Scientist: A lone glutamate interrupts a run of nonpolar residues on one strand of our target, the bacterial glycine cleavage system H protein. The binder is an antibody Fv, numbered sequentially along each chain rather than by an antibody scheme.

The target is: MSDKKINYASDRKYAESHEWVKMEGDLAVIGISDYAQDQLGDVVFVELPAVGTTIEAGKAFGVVESVKAASDVFAPISGKVEAINEKLTTAPETVNKDSLGEGWFIKVRPSNSAEMNKLLDAATYQKKIEAGEIH

The starting design is: VH: QVQLQESGPGLVKPSQTLSLTCSFSGFSLDKPRTGVGWIRQPSGKGLEWLAHIFSLGQILYNPSLKSRLTISKDTSKNQVSLKITSVTAADTAVYFCAHIDRRNGKGGYWGQGTLVTVSS VL: DIQMTQSTSSLSASVGDRVTITCRASQSIKDLLNWYQQKPGKAVKLLIYYASNLESGVPSRFSGSGSGTDYTLTISSLQQEDFATYFCQQLLSFLLTFGQGTKLEIK

A model of the two together, with the target as the first chain:
């Protein structure tokens, strides 16, 4: 097997802009999908908001920069940032190595639980990518 | 257009806190991927990066100095400040602030520097 | 930490000469390298960003090249005002590290 397969983890929800949300207790953990990190290439910089920042669904909360491109990272849900992944400050390549686990970006206390209903499950997200409906 | 100017105390006694201010014009810290960093140069020696603060509030410290450094910004005044606690003679240096603009890879507009001497 | 090495600490040349200054990184830095010019009593100036991009207002006699671990700043025809110390800086790691500098002296 010469090519990497994209992991569409089913234990979380996805935005069309490629952010994932996984609930851990009362907090929503947010990162970017394995597809997104693969498209970006080598990640060299991640800019995240300060703890205590309020984010709003659909608005940028951070930036990911690779050797190829820079992309805004959009909030999949609204809420207050309770934690940031400080490892990404010193080791941004963690996003490439484990975007679904150790490469998480922020943890948020959601302010509007209904916003989760607008997100895609893994199967729908994968189907849209493979059909070329989002990229 | 981009201009930065450092201000500081000139002379600080050992064990005191060194406070520095960077005043800038020609850019704003309200755009992503922009920031201000602090660099120092002891006499006759190379450059040492100290800290950066970015527009979204992310802060990066040199790990060897992190416990003694505090960087902060006042976006309304176009200022960035650095504090270094418990100074010693080893903290004697010229201190520079510099504009970081990662949108196009530019990290290169520096102030002229301010000398800080730590002496009894 | 990524160490940056400028093996030549001082270089003598004449006006009109082609000058090269080299910088080596301890690991690949993927072209995330800047070159700076420092003159006594003056602000440090950015010359080249991301290995090969000329900063606005910098004379075209300056150029940058290289990849991976090995990078070069070139001055194609040295002018009197180019007497200065030149530093490289890597931007791959958050711990931004600099070369030791190469002092360019006019014969």
């Amino acid at each position: 097997m010469s090519d990497k397969k994209i992991n569409y983890a089913s234990d979380r929800k996805y935005a069309e802009s490629h952010e994932w949300v996984k609930m851990e207790g009362d907090l929503a953990v947010i990162g970017i999908s394995d597809y997104a990190q693969d498209q970006l290439g080598d990640v060299v910089f991640v800019e995240l908001p300060a703890v205590g920042t309020t984010i709003e669904a659909g608005k940028a909360f951070g930036v990911v920069e690779s050797v190829k491109a820079a992309s805004d990272v959009f909030a999949p849900i609204s809420g207050k940032v309770e934690a940031i992944n400080e490892k990404l400050t010193t080791a941004p390549e963690t996003v490439n190595k484990d975007s679904l686990g150790e490469g998480w970006f922020i943890k948020v206390r959601p302010s509007n639980s209904a916003e989760m209903n607008k997100l895609l499950d893994a199967a729908t997200y994968q189907k849209k990518i493979e059909a070329g409906e989002i990229h | 257009q981009v201009q930065l100017q450092e201000s500081g105390p000139g002379l600080v006694k050992p064990s005191q806190t060194l406070s520095l201010t960077c005043s800038f014009s020609g850019f704003s810290l309200d755009k992503p991927r922009t920031g201000v960093g602090w660099i120092r140069q002891p006499s006759g020696k190379g450059l040492e990066w100290l800290a950066h603060i970015f527009s979204l509030g992310q802060i990066l410290y040199n790990p060897s100095l992190k416990s003694r450094l505090t960087i902060s910004k006042d976006t309304s005044k176009n200022q960035v400040s650095l504090k270094i606690t418990s100074v010693t003679a080893a903290d004697t240096a010229v201190y520079f602030c510099a504009h970081i603009d990662r949108r196009n890879g530019k990290g290169g507009y520096w102030g002229q520097g301010t000398l800080v001497t730590v002496s009894s | 930490d990524i160490q940056m090495t400028q093996s030549t600490s001082s270089l003598s040349a004449s006006v009109g000469d082609r000058v090269t200054i080299t910088c080596r990184a301890s690991q690949s830095i993927k072209d995330l390298l800047n070159w700076y010019q420092q003159k006594p009593g003056k602000a440090v100036k950015l010359l080249i960003y991301y290995a090969s991009n000329l900063e606005s207002g910098v004379p075209s006699r300056f150029s940058g090249s290289g990849s991976g671990t090995d990078y070069t700043l070139t001055i194609s025809s040295l002018q009197q005002e180019d007497f200065a110390t030149y530093f490289c800086q890597q931007l791959l790691s958050f711990l931004l590290t600099f070369g030791q500098g190469t002092k360019l002296e006019i014969k």

How does it meet that glutamate?

Colleague: Every structure and binding outcome here is a prediction, with no measurement behind it. The glutamate is target E47, which forms hydrogen bonds with heavy-chain S55 and the backbones of heavy-chain R33 and L56. Nearby, heavy-chain F54 and R102 rest against target F45, while light-chain L32 and L92 cover target V44. Salt bridges join heavy-chain R102 to target E65 and light-chain K30 to target D42. Each variant is compared with the parent, meaning the best design up to that point.

Scientist: What does light-chain L32->Y, in CDR-L1, do?

Colleague: It is expected to help. Leucine offers only nonpolar contact with target V44. Tyrosine keeps that contact and adds a hydrogen bond to target E65, so a ring tipped with a hydroxyl seems to suit this border between greasy and charged surface. Light-chain Y50 gives up its own bond to E65, while heavy-chain R33 gains a salt bridge there and heavy-chain P32 settles against target V63. This variant becomes the parent.

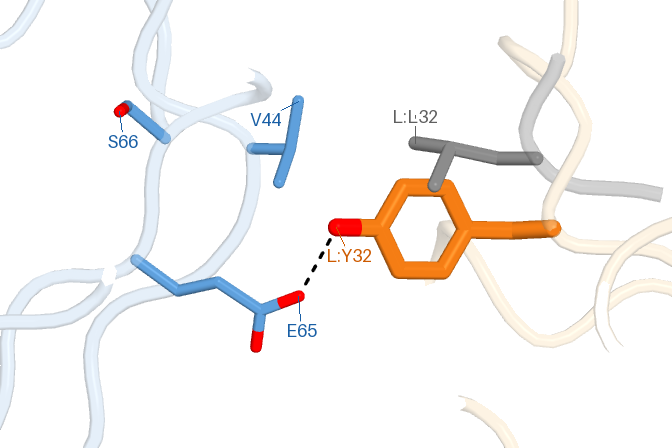
Light-chain L32->Y near target V44, E65 and S66, with the old side chain gray, the new one orange and target residues blue. Here and below, any dashes link polar atoms that lie close in one sampled model; the text counts only contacts that most of the models share.

Scientist: And heavy-chain P32->G + heavy-chain L60->I + light-chain L95->P?

Colleague: Predicted affinity rises, and all three are carried forward. In CDR-H1, proline lies against target V63, whereas glycine only grazes V63 and E47. In CDR-H2, isoleucine meets target T89 as leucine does. In CDR-L3, the new proline loses leucine's faint contact with target T90.

Elsewhere, hydrogen bonds seen in the starting design return, from heavy-chain S55 to target E47 and between the backbones of heavy-chain L56 and target A50. Heavy-chain R33 lets go of target E65, and light-chain F94 of target T89. Glycine and proline alter backbone freedom, so the loops may sit better, but no single replacement can take the credit.

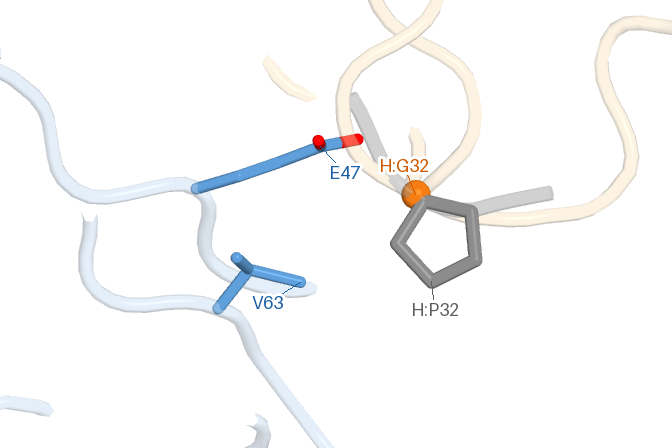
Heavy-chain P32->G beside target E47 and V63.

Scientist: What about heavy-chain L56->W, in CDR-H2?

Colleague: It comes out far behind in the prediction. The parent's leucine fits against target E47 and G62 while its backbone bonds to E47 and A50. With tryptophan, no reliable bound arrangement emerges. The double ring may be too large for a spot where the backbone approaches so closely.

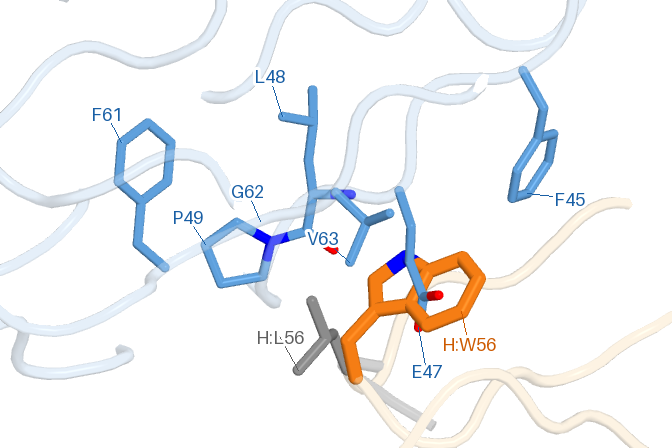
Heavy-chain L56->W overlaid on the parent's pose, with target residues including E47, P49, F61 and G62.

Scientist: How does heavy-chain L56->S fare?

Colleague: Predicted affinity falls steeply, and again the antibody cannot be placed with confidence. Serine is small, so excess bulk cannot explain both results. More likely the position needs a nonpolar side chain of the right shape to fill the space by target E47 and G62.

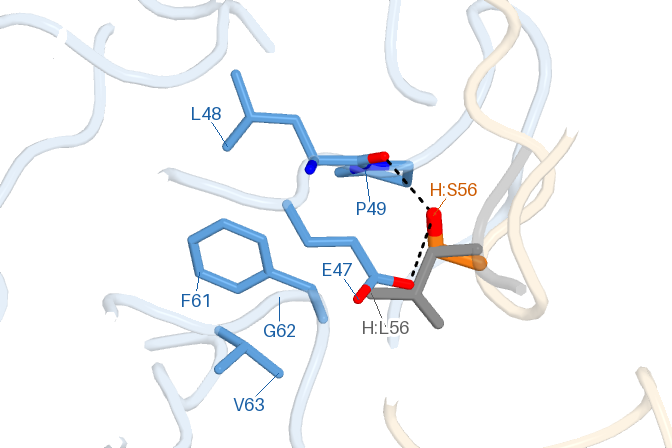
Heavy-chain L56->S among target E47, L48, P49, F61, G62 and V63.

Scientist: Over in CDR-H3, what happens with heavy-chain R102->Y?

Colleague: That is expected to hurt badly. Arginine does two jobs, lying against target F45 and pairing its positive charge with target E65. Tyrosine could in principle meet the ring, but it cannot form a salt bridge. Lost charge is a plausible cause, though the modelled complex is too uncertain to show what tyrosine does.

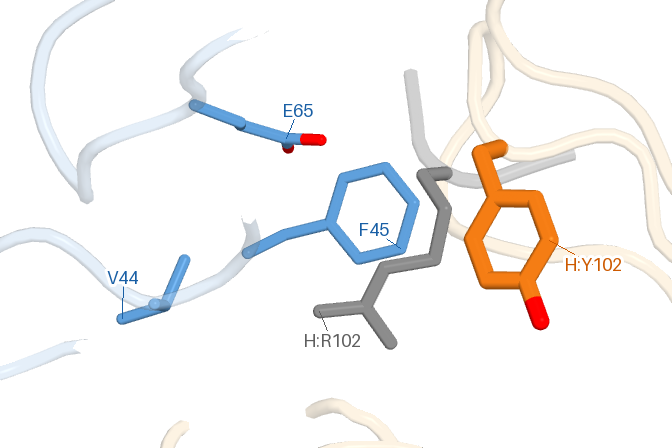
Heavy-chain R102->Y with target V44, F45 and E65.

Scientist: And heavy-chain L56->N?

Colleague: It lands far behind the parent in the prediction. The antibody docks differently, with asparagine against target V44 instead of leucine's partners, E47, G62 and A50. Asparagine is close to leucine in size but polar, which suggests that size alone does not hold this loop in place.

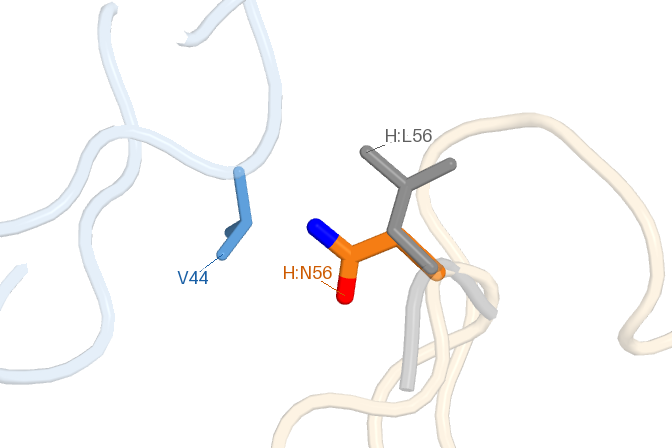
Heavy-chain L56->N with target V44, the parent overlaid on the variant's pose.

Scientist: Further along CDR-H2, what about heavy-chain Q58->V?

Colleague: Predicted affinity falls a long way. In the parent, glutamine only brushes target F45 through L48 and T89, while valine makes firmer contact with E47 and L48, so the contacts do not explain the loss. Glutamine does hydrogen-bond to the target backbone in the starting design, and that ability, which valine's side chain lacks, may matter.

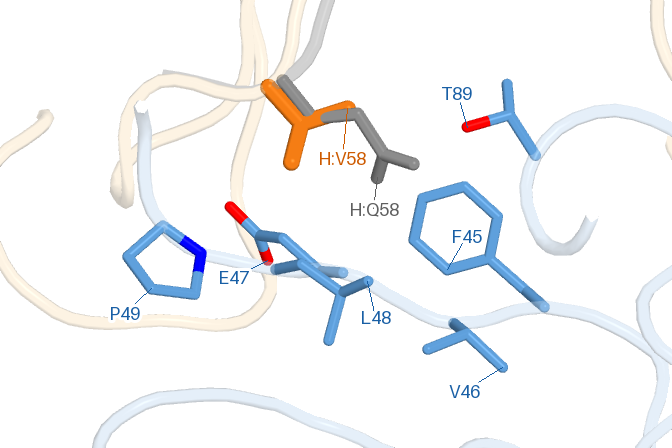
Heavy-chain Q58->V alongside target F45 through P49 and T89.

Scientist: What comes of heavy-chain F54->L, in the same loop?

Colleague: Predicted affinity is about unchanged, so the parent stays. Phenylalanine touches target F45 and E47. Leucine keeps only E47, while heavy-chain Q58 picks up target I84. An aromatic ring appears dispensable here, at least when another sizeable nonpolar group takes its place.

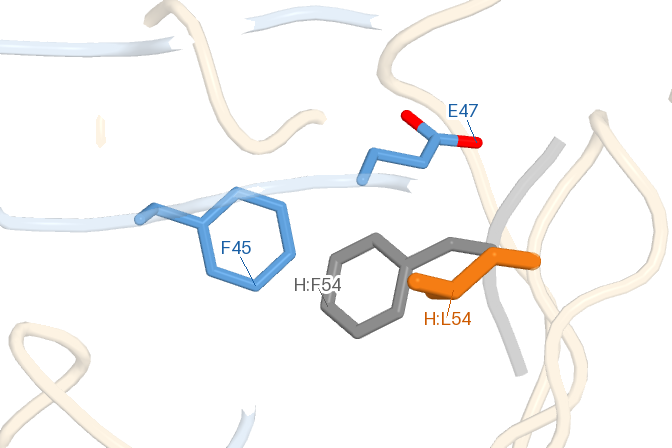
Heavy-chain F54->L next to target F45 and E47.

Scientist: And light-chain K30->S, in CDR-L1?

Colleague: It comes out roughly level in the prediction and is not kept. Serine gives up lysine's salt bridge to target D42 and most of its contact with target V67. A charge pair on a target loop may gain little over the same groups surrounded by water, which would explain the tolerance.

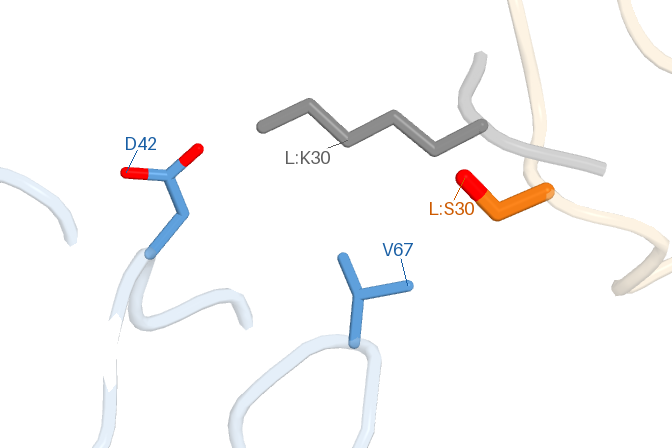
Light-chain K30->S with target D42 and V67.

Scientist: How about heavy-chain G32->Q + heavy-chain G57->I + light-chain F94->T?

Colleague: Together they are expected to hurt greatly, and they leave no dependable model of the complex. In the parent, heavy-chain G32 skims target E47 and V63, heavy-chain G57 has no lasting contact, and light-chain F94 leans on target F45. Replacing glycines could crowd or strain CDR-H1 and CDR-H2, and threonine removes an aromatic ring from CDR-L3. These effects cannot be separated.

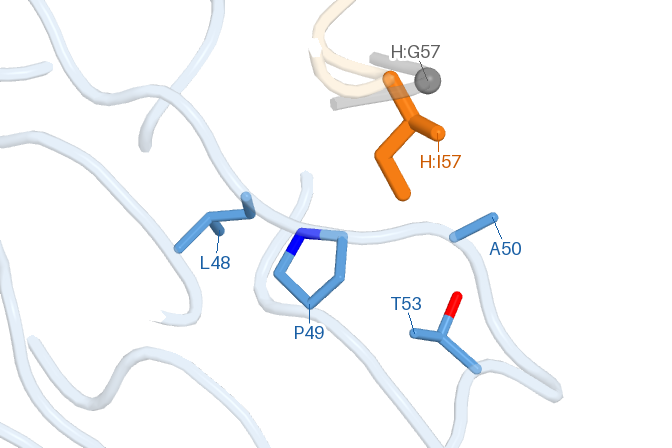
Heavy-chain G57->I near target L48, P49, A50 and T53.

Scientist: What of heavy-chain S55->L + heavy-chain L56->V + light-chain F94->W?

Colleague: Predicted affinity falls sharply, with no trustworthy placement on the target. The two original heavy-chain residues both hydrogen-bond to target E47. Leucine puts bulk where serine has a hydroxyl, valine shortens its neighbour's reach, and tryptophan enlarges the ring facing target F45. All the newcomers are hydrophobic, so added grease alone seems insufficient, but any of them could be responsible.

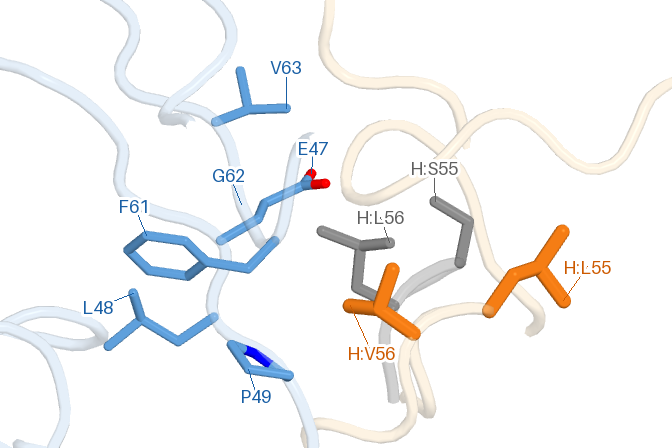
Heavy-chain S55->L + L56->V with target residues including E47, P49, G62 and V63.

Scientist: And T34->K + L56->H + Q58->M, all heavy-chain replacements?

Colleague: That variant comes out far behind in the prediction, and its docking is uncertain. In the parent, the CDR-H1 threonine lightly touches target E47, the leucine sits snugly against it, and the glutamine skirts the same strand. Lysine might look like a partner for that glutamate, but any attraction fails to rescue the combination. Losing the leucine is a reasonable suspect given its single replacements, though this variant does not isolate it.

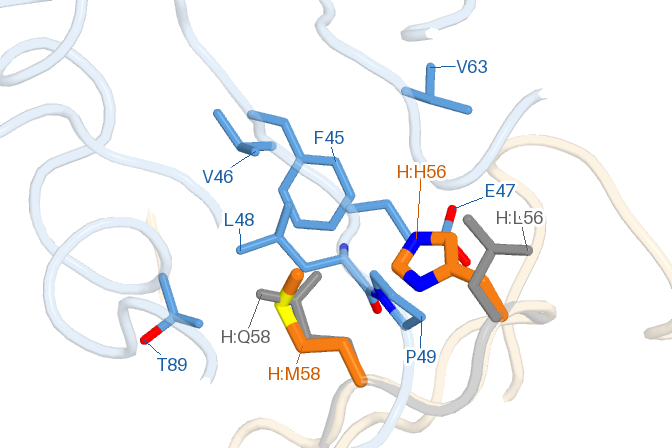
Heavy-chain L56->H + Q58->M overlaid on the parent's pose, with target F45 through P49, V63 and T89.

Scientist: What does heavy-chain K31->T, in CDR-H1, do?

Colleague: Predicted affinity holds about steady. Neither residue makes lasting contact with the target, which probably explains the indifference. Light-chain Y32 gains some packing against target E65, but the parent is retained.

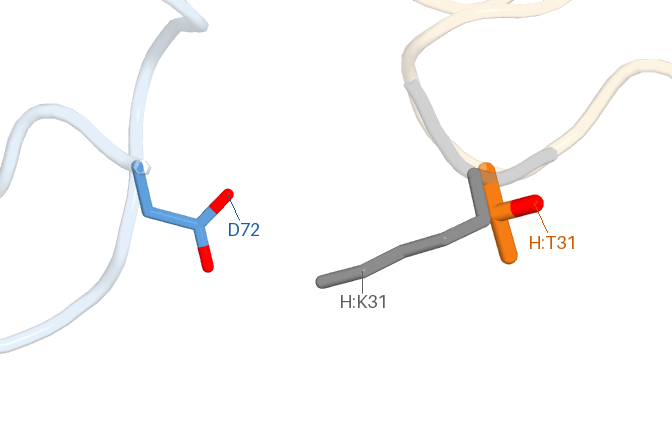
Heavy-chain K31->T shown with target D72.

Scientist: And heavy-chain S55->G, in CDR-H2?

Colleague: It comes out far ahead in the prediction and becomes the parent. Serine bonds to target E47 through both backbone and hydroxyl, and glycine keeps only the backbone bond. Losing a bond does not itself explain a gain. Perhaps glycine lets the turn adopt a more comfortable shape around the glutamate, outweighing whatever the hydroxyl supplies.

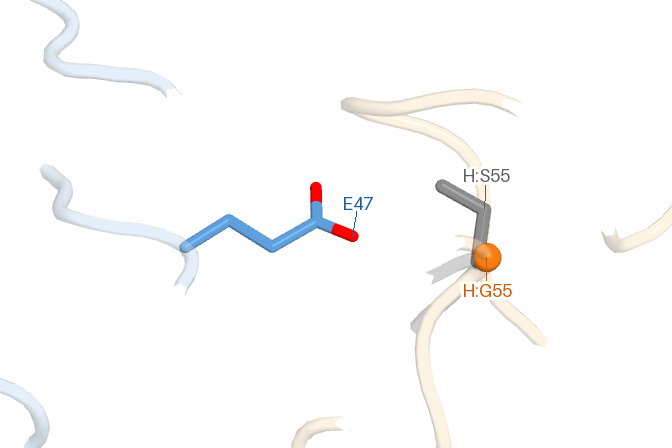
Heavy-chain S55->G beside target E47.

Scientist: What about heavy-chain G32->H, in CDR-H1?

Colleague: It is expected to hurt, so glycine stays. Glycine scarcely reaches target E47 and V63, whereas histidine presses against V63. The earlier proline also has that contact, so it seems to be worth little. Room or flexibility beside heavy-chain R33 may matter more.

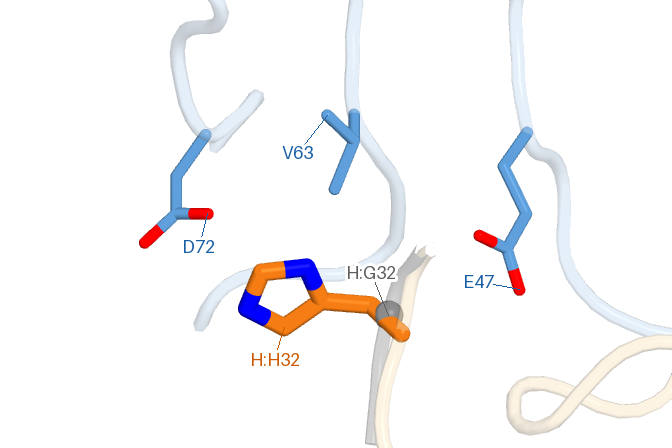
Heavy-chain G32->H with target E47, V63 and D72.

Scientist: Which design is best overall?

Colleague: The one carrying heavy-chain P32->G + S55->G + L60->I and light-chain L32->Y + L95->P. It comes out far ahead of the start in the prediction, with a confidently modelled interface.

Its sequence is: VH: QVQLQESGPGLVKPSQTLSLTCSFSGFSLDKGRTGVGWIRQPSGKGLEWLAHIFGLGQIIYNPSLKSRLTISKDTSKNQVSLKITSVTAADTAVYFCAHIDRRNGKGGYWGQGTLVTVSS VL: DIQMTQSTSSLSASVGDRVTITCRASQSIKDYLNWYQQKPGKAVKLLIYYASNLESGVPSRFSGSGSGTDYTLTISSLQQEDFATYFCQQLLSFPLTFGQGTKLEIK

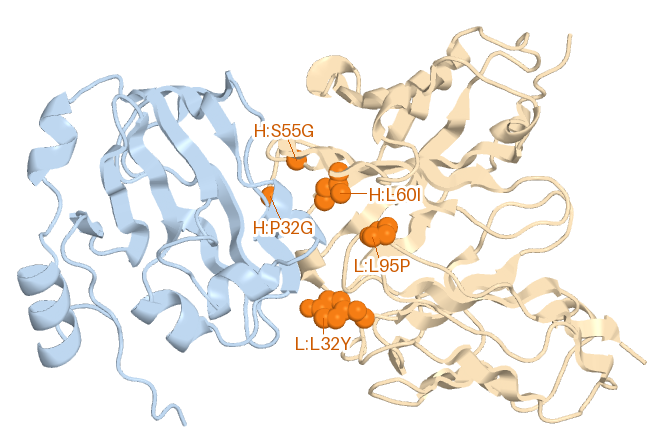
The whole final complex, with the target pale blue, the binder pale orange and side chains that differ from the start as orange spheres.

Scientist: So what does this target want from a binder?

Colleague: The predictions favor holding target E47 with backbone hydrogen bonds from heavy-chain R33, G55 and L56. In the heavy chain, they prefer glycine at 55, probably also at 32, leucine at 56 against target E47 and G62, and glutamine at 58, which bonds to the backbone of target L48 in the final design.

They also favor covering target F45 with heavy-chain F54 and R102 and light-chain F94, and target V44 with light-chain L92. Target E65 is best served by the positive charge of heavy-chain R102 and the hydroxyl of light-chain Y32. On the target helix, T89 meets heavy-chain I60 and E86 pairs with heavy-chain framework K66, though neither contact is tested alone.

There is predicted latitude for threonine at heavy-chain 31, leucine at heavy-chain 54 and serine at light-chain 30. The heavy-chain replacements to avoid are bulky or polar residues at 56, valine at 58, tyrosine at 102 and histidine at 32. Around target E47, the predictions appear to reward the fit of the loops more than added side-chain contact.